Mutating a nanobody against a bacterial DUF507 protein

The starting design is a nanobody that lays its three binding loops, CDR1, CDR2 and CDR3, across a mostly helical patch of a bacterial DUF507 domain-containing protein. All structures and binding outcomes here are computed predictions, not laboratory measurements.

The target: MRLNSGQIEDIANRVVRGLAKRGFFDVENADETEALLRQVIAEELRVEDRLNDEVRELMREHMDRIRRADVEYHEMFKVIKARLATEREIIL

The starting nanobody: QLQLVESGGGLVQAGGSMRLSCAASRNIQYYLVGWHRQAPGKQRELVAKIVLEFTKYADSVKGRFTISRDNTKNTVYLQMNSLKVEDTAVYYCAAYDPFNNRDYWGQGTQVTVSS

Structure prediction before any mutation:
């Protein structure tokens, strides 16, 4: 995962407090809003992690195709990931 | 069912330039696309390939040839500069679909470089 739970917590806190300080929403609900934002950020990062895992599995199962294409592992990884993300409407 | 059509070949003098086009009948942005060539009496060889932003060239054409693509036109190009007589060949466009493990080839276009 690109960010750990501490980094997600820090980002969520800074965003919620910044917006509350500027009057965009009620400070009274700031803790609940921060918790929801943490959950949303974490879930978005898990979607990409699951996609990466699936791409690695596909590459492992089809190593013959990678060798025949005569491309680097990371190049083929990016091709497969991009196509799957497009098919599933995942924004990367 | 993917169709590839090469164009842009012809006669050119040594030192000249020429651009080949490979038009695909459908989107090929996730395909590995390459230009190959076959001179009389020789084996077909890879000239250049492209997938996403990654490119690779044969040593004999590095610095002279550039592969590129326009996904809005489903077209891959080969810009050939500083042409030499030894570049004379039939040039073929090929696309490889890694998901279906299928190769598709065009019919080829003749490039003749005269001295």
């Amino acid at each position: 995962m690109r960010l750990n739970s501490g980094q997600i917590e820090d980002i969520a806190n800074r965003v919620v407090r910044g917006l509350a300080k500027r009057g965009f929403f009620d400070v009274e609900n700031a803790d609940e809003t921060e918790a929801l934002l943490r959950q949303v950020i974490a879930e978005e990062l898990r979607v990409e992690d699951r996609l990466n895992d699936e791409v690695r599995e596909l590459m492992r199962e089809h190593m013959d195709r990678i060798r025949r294409a005569d491309v680097e592992y990371h190049e083929m990884f990016k091709v497969i990931k991009a196509r799957l993300a497009t098919e599933r409407e995942i924004i990367l | 069912q993917l169709q590839l059509v090469e164009s842009g070949g012809g006669l050119v003098q040594a030192g000249g330039s020429m651009r080949l086009s490979c038009a695909a009948s459908r989107n090929i942005q996730y395909y590995l696309v390459g230009w190959h060539r076959q001179a009389p009496g020789k084996q077909r060889e890879l000239v250049a390939k492209i997938v996403l932003e990654f490119t690779k060239y044969a040593d004999s054409v590095k610095g002279r040839f550039t592969i590129s693509r326009d996904n809005t036109k489903n077209t891959v190009y080969l810009q050939m500069n500083s042409l030499k007589v030894e570049d004379t060949a039939v040039y073929y466009c090929a696309a490889y679909d890694p998901f279906n493990n299928r190769d598709y080839w065009g019919q080829g276009t003749q490039v003749t470089v005269s001295s």

Numbering runs sequentially along each chain, not by an antibody scheme. CDR1 reaches the target's A82, R83 and T86 through Y30. CDR2 lies along the target from A69 to V79, while CDR3 meets its arginines R65, R68 and R83. Each round mutates the parent, meaning the best design so far. Mutated positions are always the nanobody's, and the residues they touch are the target's.

Round 1 changes Y to R at position 96, N to K at 101 and D to S at 103. In the parent, Y96 touches A69, N101 touches R65 and hydrogen-bonds to R68, and D103 forms a salt bridge with R68. The predicted outcome is a loss of affinity. No reliable pose emerges, plausibly because the loop gains positive charge and loses an acid beside the target's arginines.

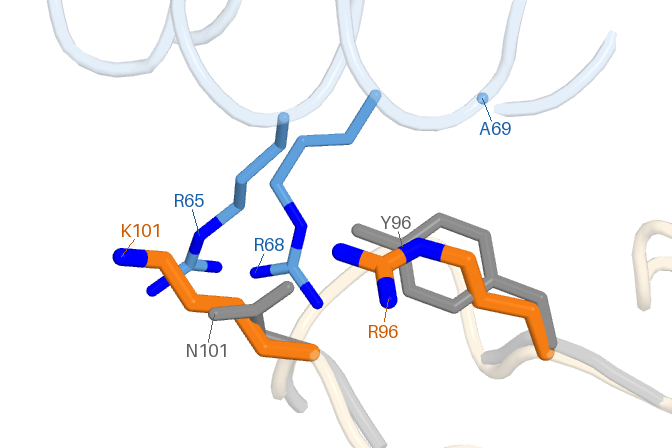
Y96R and N101K overlaid on the parent's pose, with old side chains gray, new ones orange and target residues R65, R68 and A69 blue. Only one of the repeated predictions is pictured each time, with dashes for its possible hydrogen bonds; the text goes by what most predictions agree on, which may be fewer bonds.

Round 2 changes Y to F at position 96, D to P at 97 and N to H at 101. Y96 and N101 sit as before, and D97 pairs with R83. Computed binding comes out weaker than the parent's. The pose is uncertain, and losing the salt bridge is only one possible cause.

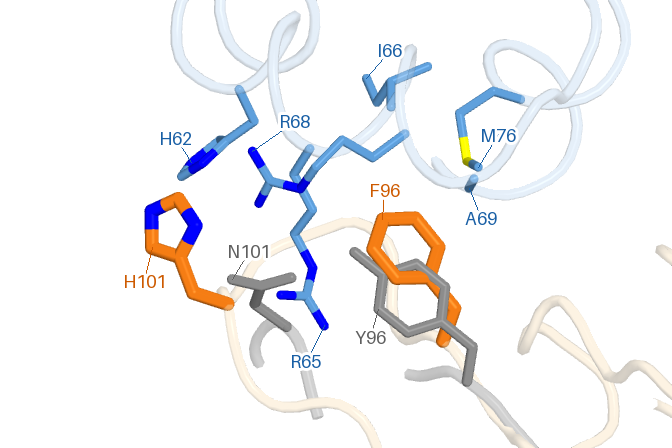
Y96F and N101H near target residues R65, R68 and A69.

Round 3 brings us to F to H at position 54, where the phenyl ring rests against H74, E75 and K78. It hurts predicted binding. The variant cannot be placed with confidence, but histidine may be too small and polar to replace that ring.

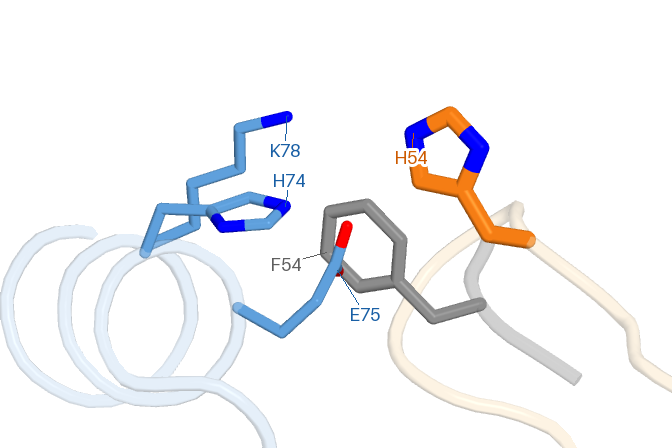
F54H with target residues H74, E75 and K78.

Round 4 changes V to L at position 51, which touches V79. The prediction is lower affinity, with no dependable pose. Both residues are hydrophobic, so leucine's longer shape is the likely problem.

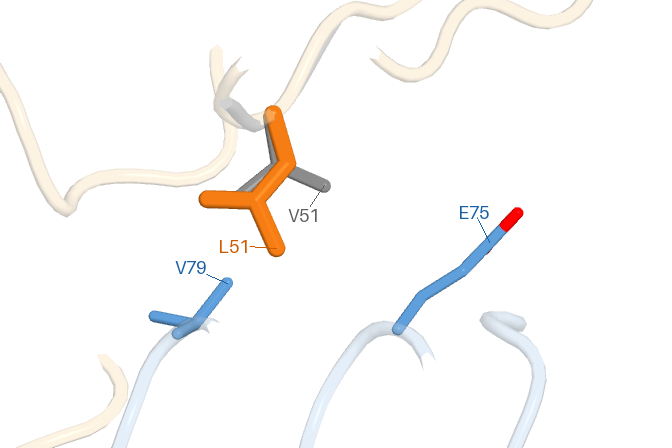
V51L overlaid on the parent's pose, near target residues E75 and V79.

Round 5 changes Y to Q at position 30, L to W at 32 and F to L at 99. Y30 covers A82, R83 and T86, and L32 touches A69 and V71. F99 leans on I80 and R83, with a backbone hydrogen bond to R65. Modelled binding comes out weaker than the parent's. Without a trustworthy pose, the effects of two lost rings and a bulky new one cannot be separated.

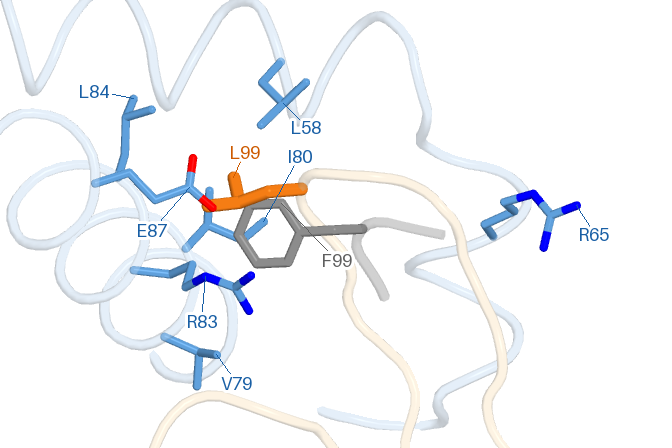
F99L among target residues including R65, I80 and R83.

In round 6, consider Y to D at position 30, P to A at 98 and F to S at 99. These replace the same two rings and a proline that touches M76. The set hurts predicted binding and leaves the pose unresolved, probably because so much nonpolar surface disappears.

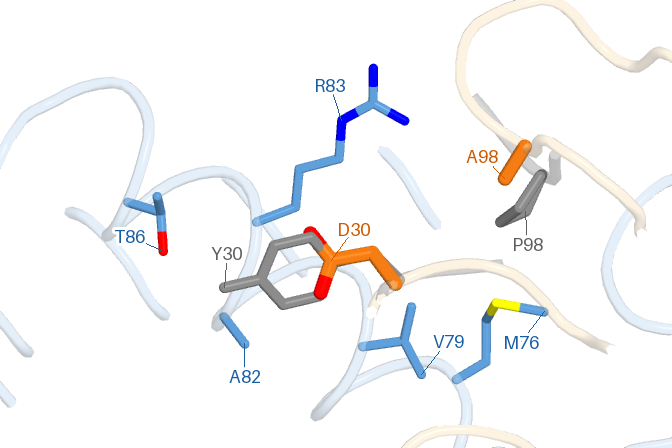
Y30D and P98A overlaid on the parent's pose, near target residues M76, A82, R83 and T86.

Round 7 changes only P to D at position 98, next to M76. Affinity is predicted to fall. There is no reliable pose, though a charged group would likely be costly to bury against methionine.

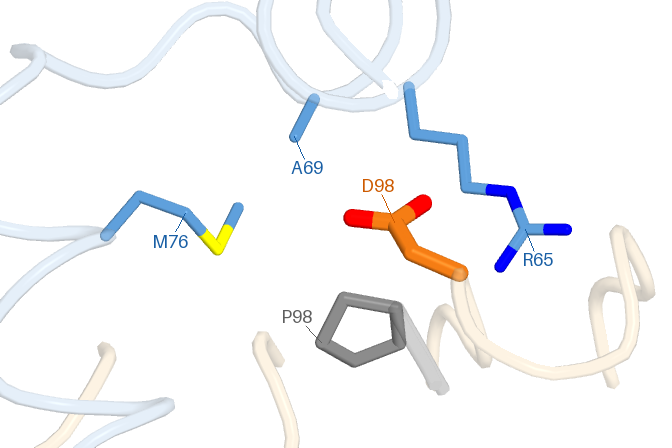
P98D overlaid on the parent's pose, near target residues R65, A69 and M76.

Round 8 changes Y to I at position 30, where tyrosine covers A82, R83 and T86 and hydrogen-bonds to T86. Computed binding comes out below the parent's. The placement is uncertain, but a branched side chain may be a poor substitute for a flat ring on this helix.

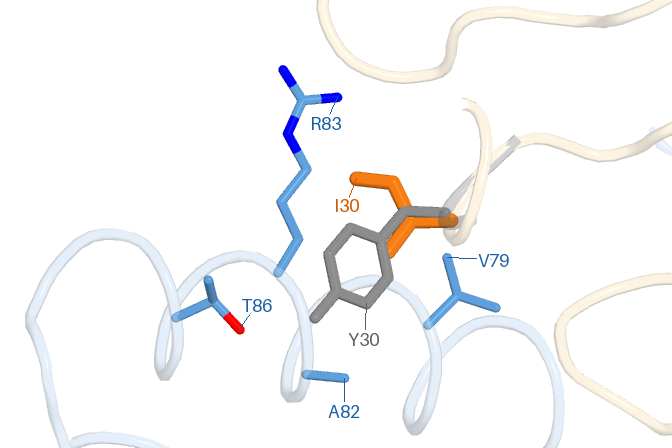
Y30I overlaid on the parent's pose, near target residues A82, R83 and T86.

Round 9 turns to Y to M at position 30, L to N at 32 and E to Y at 53. Y30 and L32 sit as before, and E53 forms a salt bridge with K78. Together the mutations hurt predicted binding. No clear pose emerges, and the lost ring, hydrophobic contact or charge could each contribute.

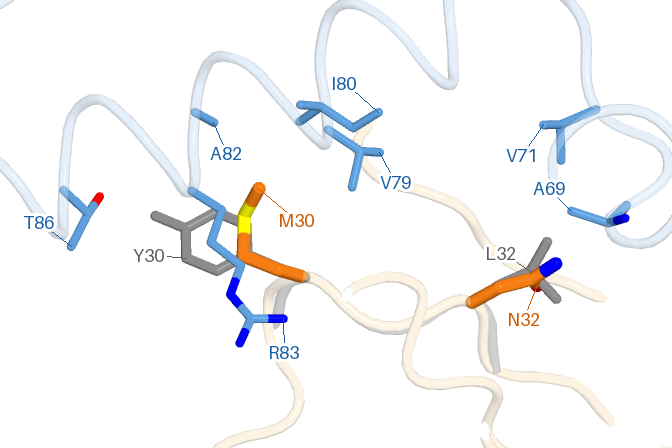
Y30M and L32N overlaid on the parent's pose, near target residues A69, V71, A82, R83 and T86.

Round 10 changes Y to F at position 30, F to Y at 54 and N to T at 100. Y30 hydrogen-bonds to T86, F54 rests on H74, E75 and K78, and N100 has no steady partner. The predicted outcome is a gain of affinity, and all three mutations enter the parent.

F30 still covers A82, R83 and T86 without the hydrogen bond, suggesting that the ring matters more than the hydroxyl. Y54 touches V71 and E75, and T100 only grazes R65. Meanwhile, E53 loses its bridge to K78, and P98 its contact with M76. No single mutation can be given the credit.

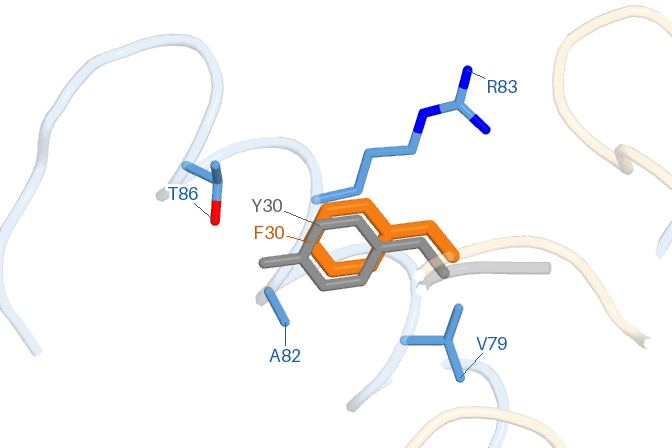
Y30F with target residues V79, A82, R83 and T86.

Round 11 changes L to Y at position 52, which in this parent touches V79. Modelled binding comes out stronger, so this becomes the parent. Y52 keeps V79 and also reaches A82. The broader ring seems to outweigh contacts lost elsewhere, those of L32 with V71 and Y96 with A69.

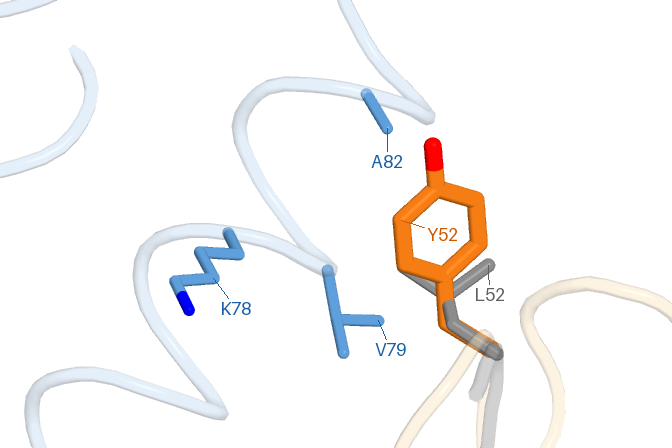
L52Y with target residues K78, V79 and A82.

Round 12 brings us to Y to M at position 54, where tyrosine lies against V71 and E75. It hurts predicted binding. M54 touches E75 and K78, and the pose shifts. The nanobody's K49 gives up its salt bridge with D70 and its hydrogen bond to the A69 backbone, pairing with E75 instead. L32 moves from A69 to V71, and F30 picks up V79. A six-membered ring at 54 may help hold CDR2 in place.

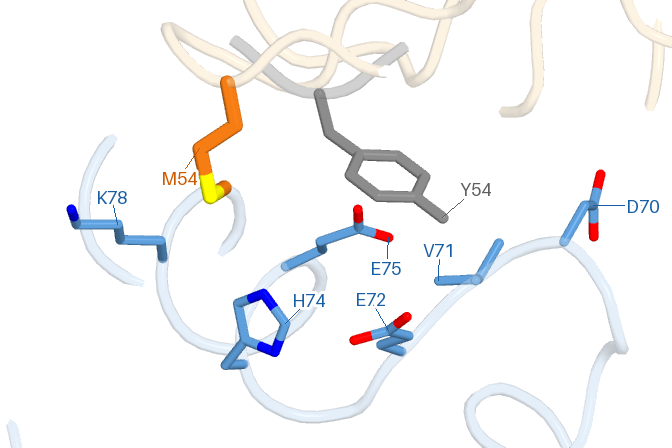
Y54M among target residues including D70, V71, E75 and K78.

Round 13 changes F to Y at position 30, V to L at 51 and Y to G at 54. F30 covers A82, R83 and T86, V51 touches V79, and Y54 meets V71 and E75. The prediction is a large loss of affinity.

Y30 regains the hydrogen bond to T86, L51 spreads over V71, E75, M76 and V79, and G54 makes a backbone hydrogen bond to E75. The nanobody's Y52 trades A82 for K78. These contacts alone do not explain the drop, though rounds 3, 4 and 12 cast suspicion on the leucine and the missing ring.

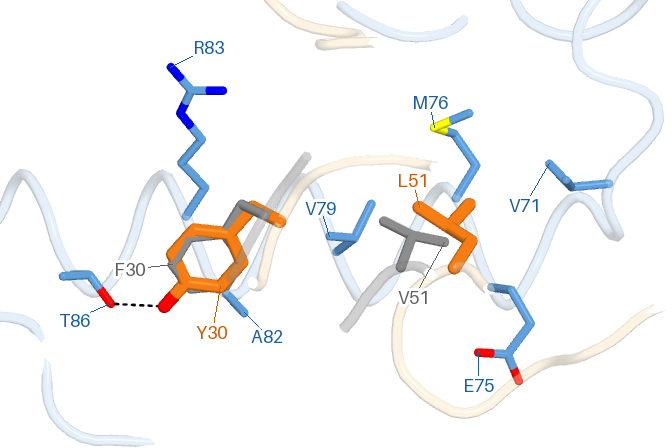
F30Y and V51L among target residues including V71, M76, V79 and T86.

Round 14 changes D to Y at position 103, the salt-bridge partner of R68. Computed binding comes out far weaker than the parent's, with no dependable pose. Tyrosine cannot supply the negative charge, which is the likely reason.

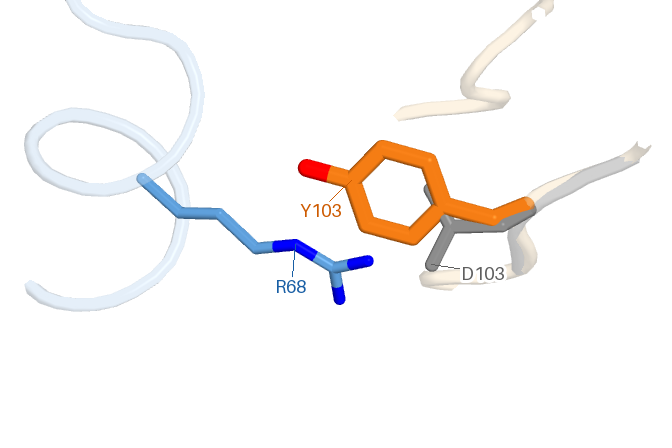
D103Y overlaid on the parent's pose, beside target residue R68.

In round 15, consider F to L at position 99. F99 now lies against I80, R83 and L84, with its backbone hydrogen bond to R65. The mutation hurts predicted binding. L99 keeps R83 and L84 but loses I80, and both it and P98 lose their backbone bonds to R65. The larger ring probably helps seat the loop.

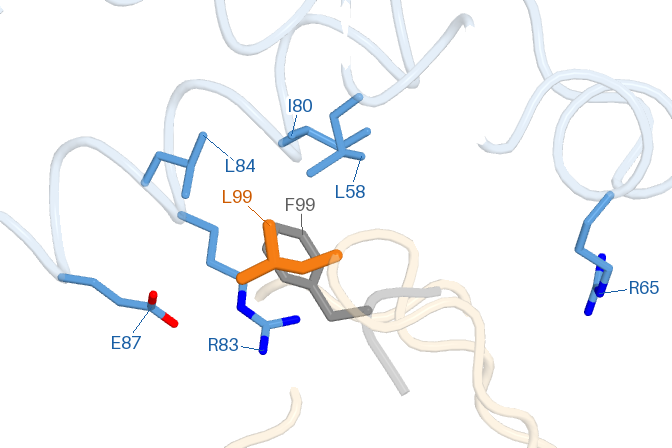
F99L with target residues including R65, I80, R83 and L84.

Round 16 changes D to P at position 103, where the aspartate pairs with R68. Affinity is predicted to fall sharply, and the pose is unresolved. Proline may distort the backbone, but the similar result with tyrosine points to the missing charge.

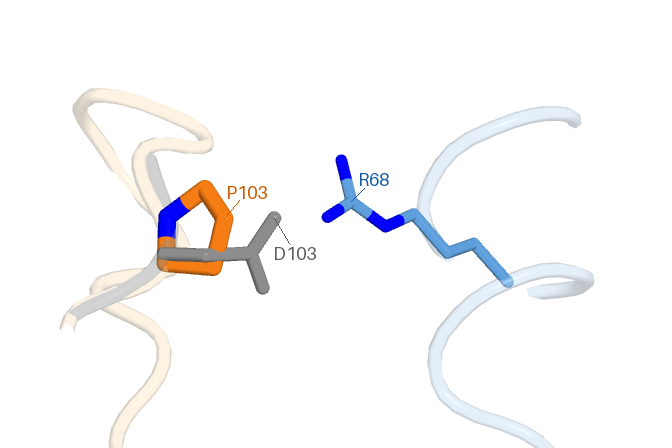
D103P overlaid on the parent's pose, beside target residue R68.

Round 17 changes P to T at position 98, which in this parent makes a backbone hydrogen bond to R65. Modelled binding comes out stronger, and the mutation is carried forward. T98 keeps that bond and adds contact with M76. A compact, uncharged side chain appears to fit here.

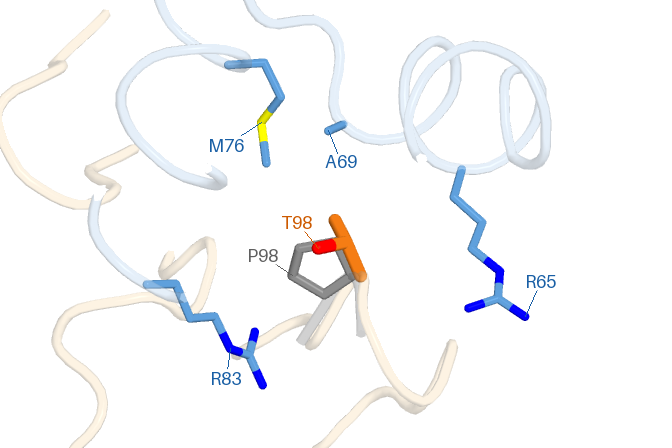
P98T with target residues R65, A69, M76 and R83.

Round 18 turns to T to R at position 98, where threonine meets R65 and M76. It badly hurts predicted binding, leaving no reliable pose. Taken with the aspartate in round 7, this suggests that the site tolerates neither charge, and arginine's length may add crowding.

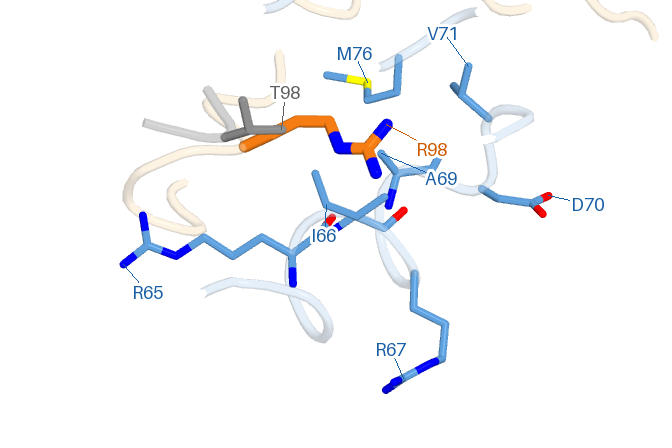
T98R overlaid on the parent's pose, among target residues including R65, A69 and M76.

The best design is the one from round 17, carrying F30, Y52, Y54, T98 and T100. Its predicted binding is far better than the starting design's, though the modelled interface is only moderately confident.

Its sequence: QLQLVESGGGLVQAGGSMRLSCAASRNIQFYLVGWHRQAPGKQRELVAKIVYEYTKYADSVKGRFTISRDNTKNTVYLQMNSLKVEDTAVYYCAAYDTFTNRDYWGQGTQVTVSS

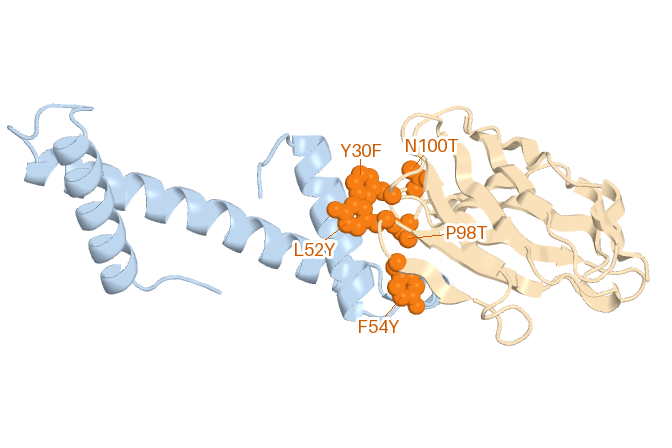
The whole final complex, with the target pale blue, the nanobody pale orange and the side chains that differ from the start as orange spheres.

Against this target, the predictions favor matched charges around a hydrophobic center. The nanobody's D103 pairs with R68, and both replacements for it are very costly. D97 pairs with R83, K49 with D70, and N101 hydrogen-bonds to R68, though none of these is tested alone. Aromatic rings are favored at 30 for A82, R83 and T86, at 52 for V79 and A82, at 54 for V71 and E75, and at 99 for I80, R83 and L84. Compact side chains do best in between, with valine at 51 against V79 and threonine at 98 against M76.

The predictions argue against removing the acid at 103, putting either charge at 98, lengthening 51 to leucine, or trading the rings at 30, 54 and 99 for smaller side chains.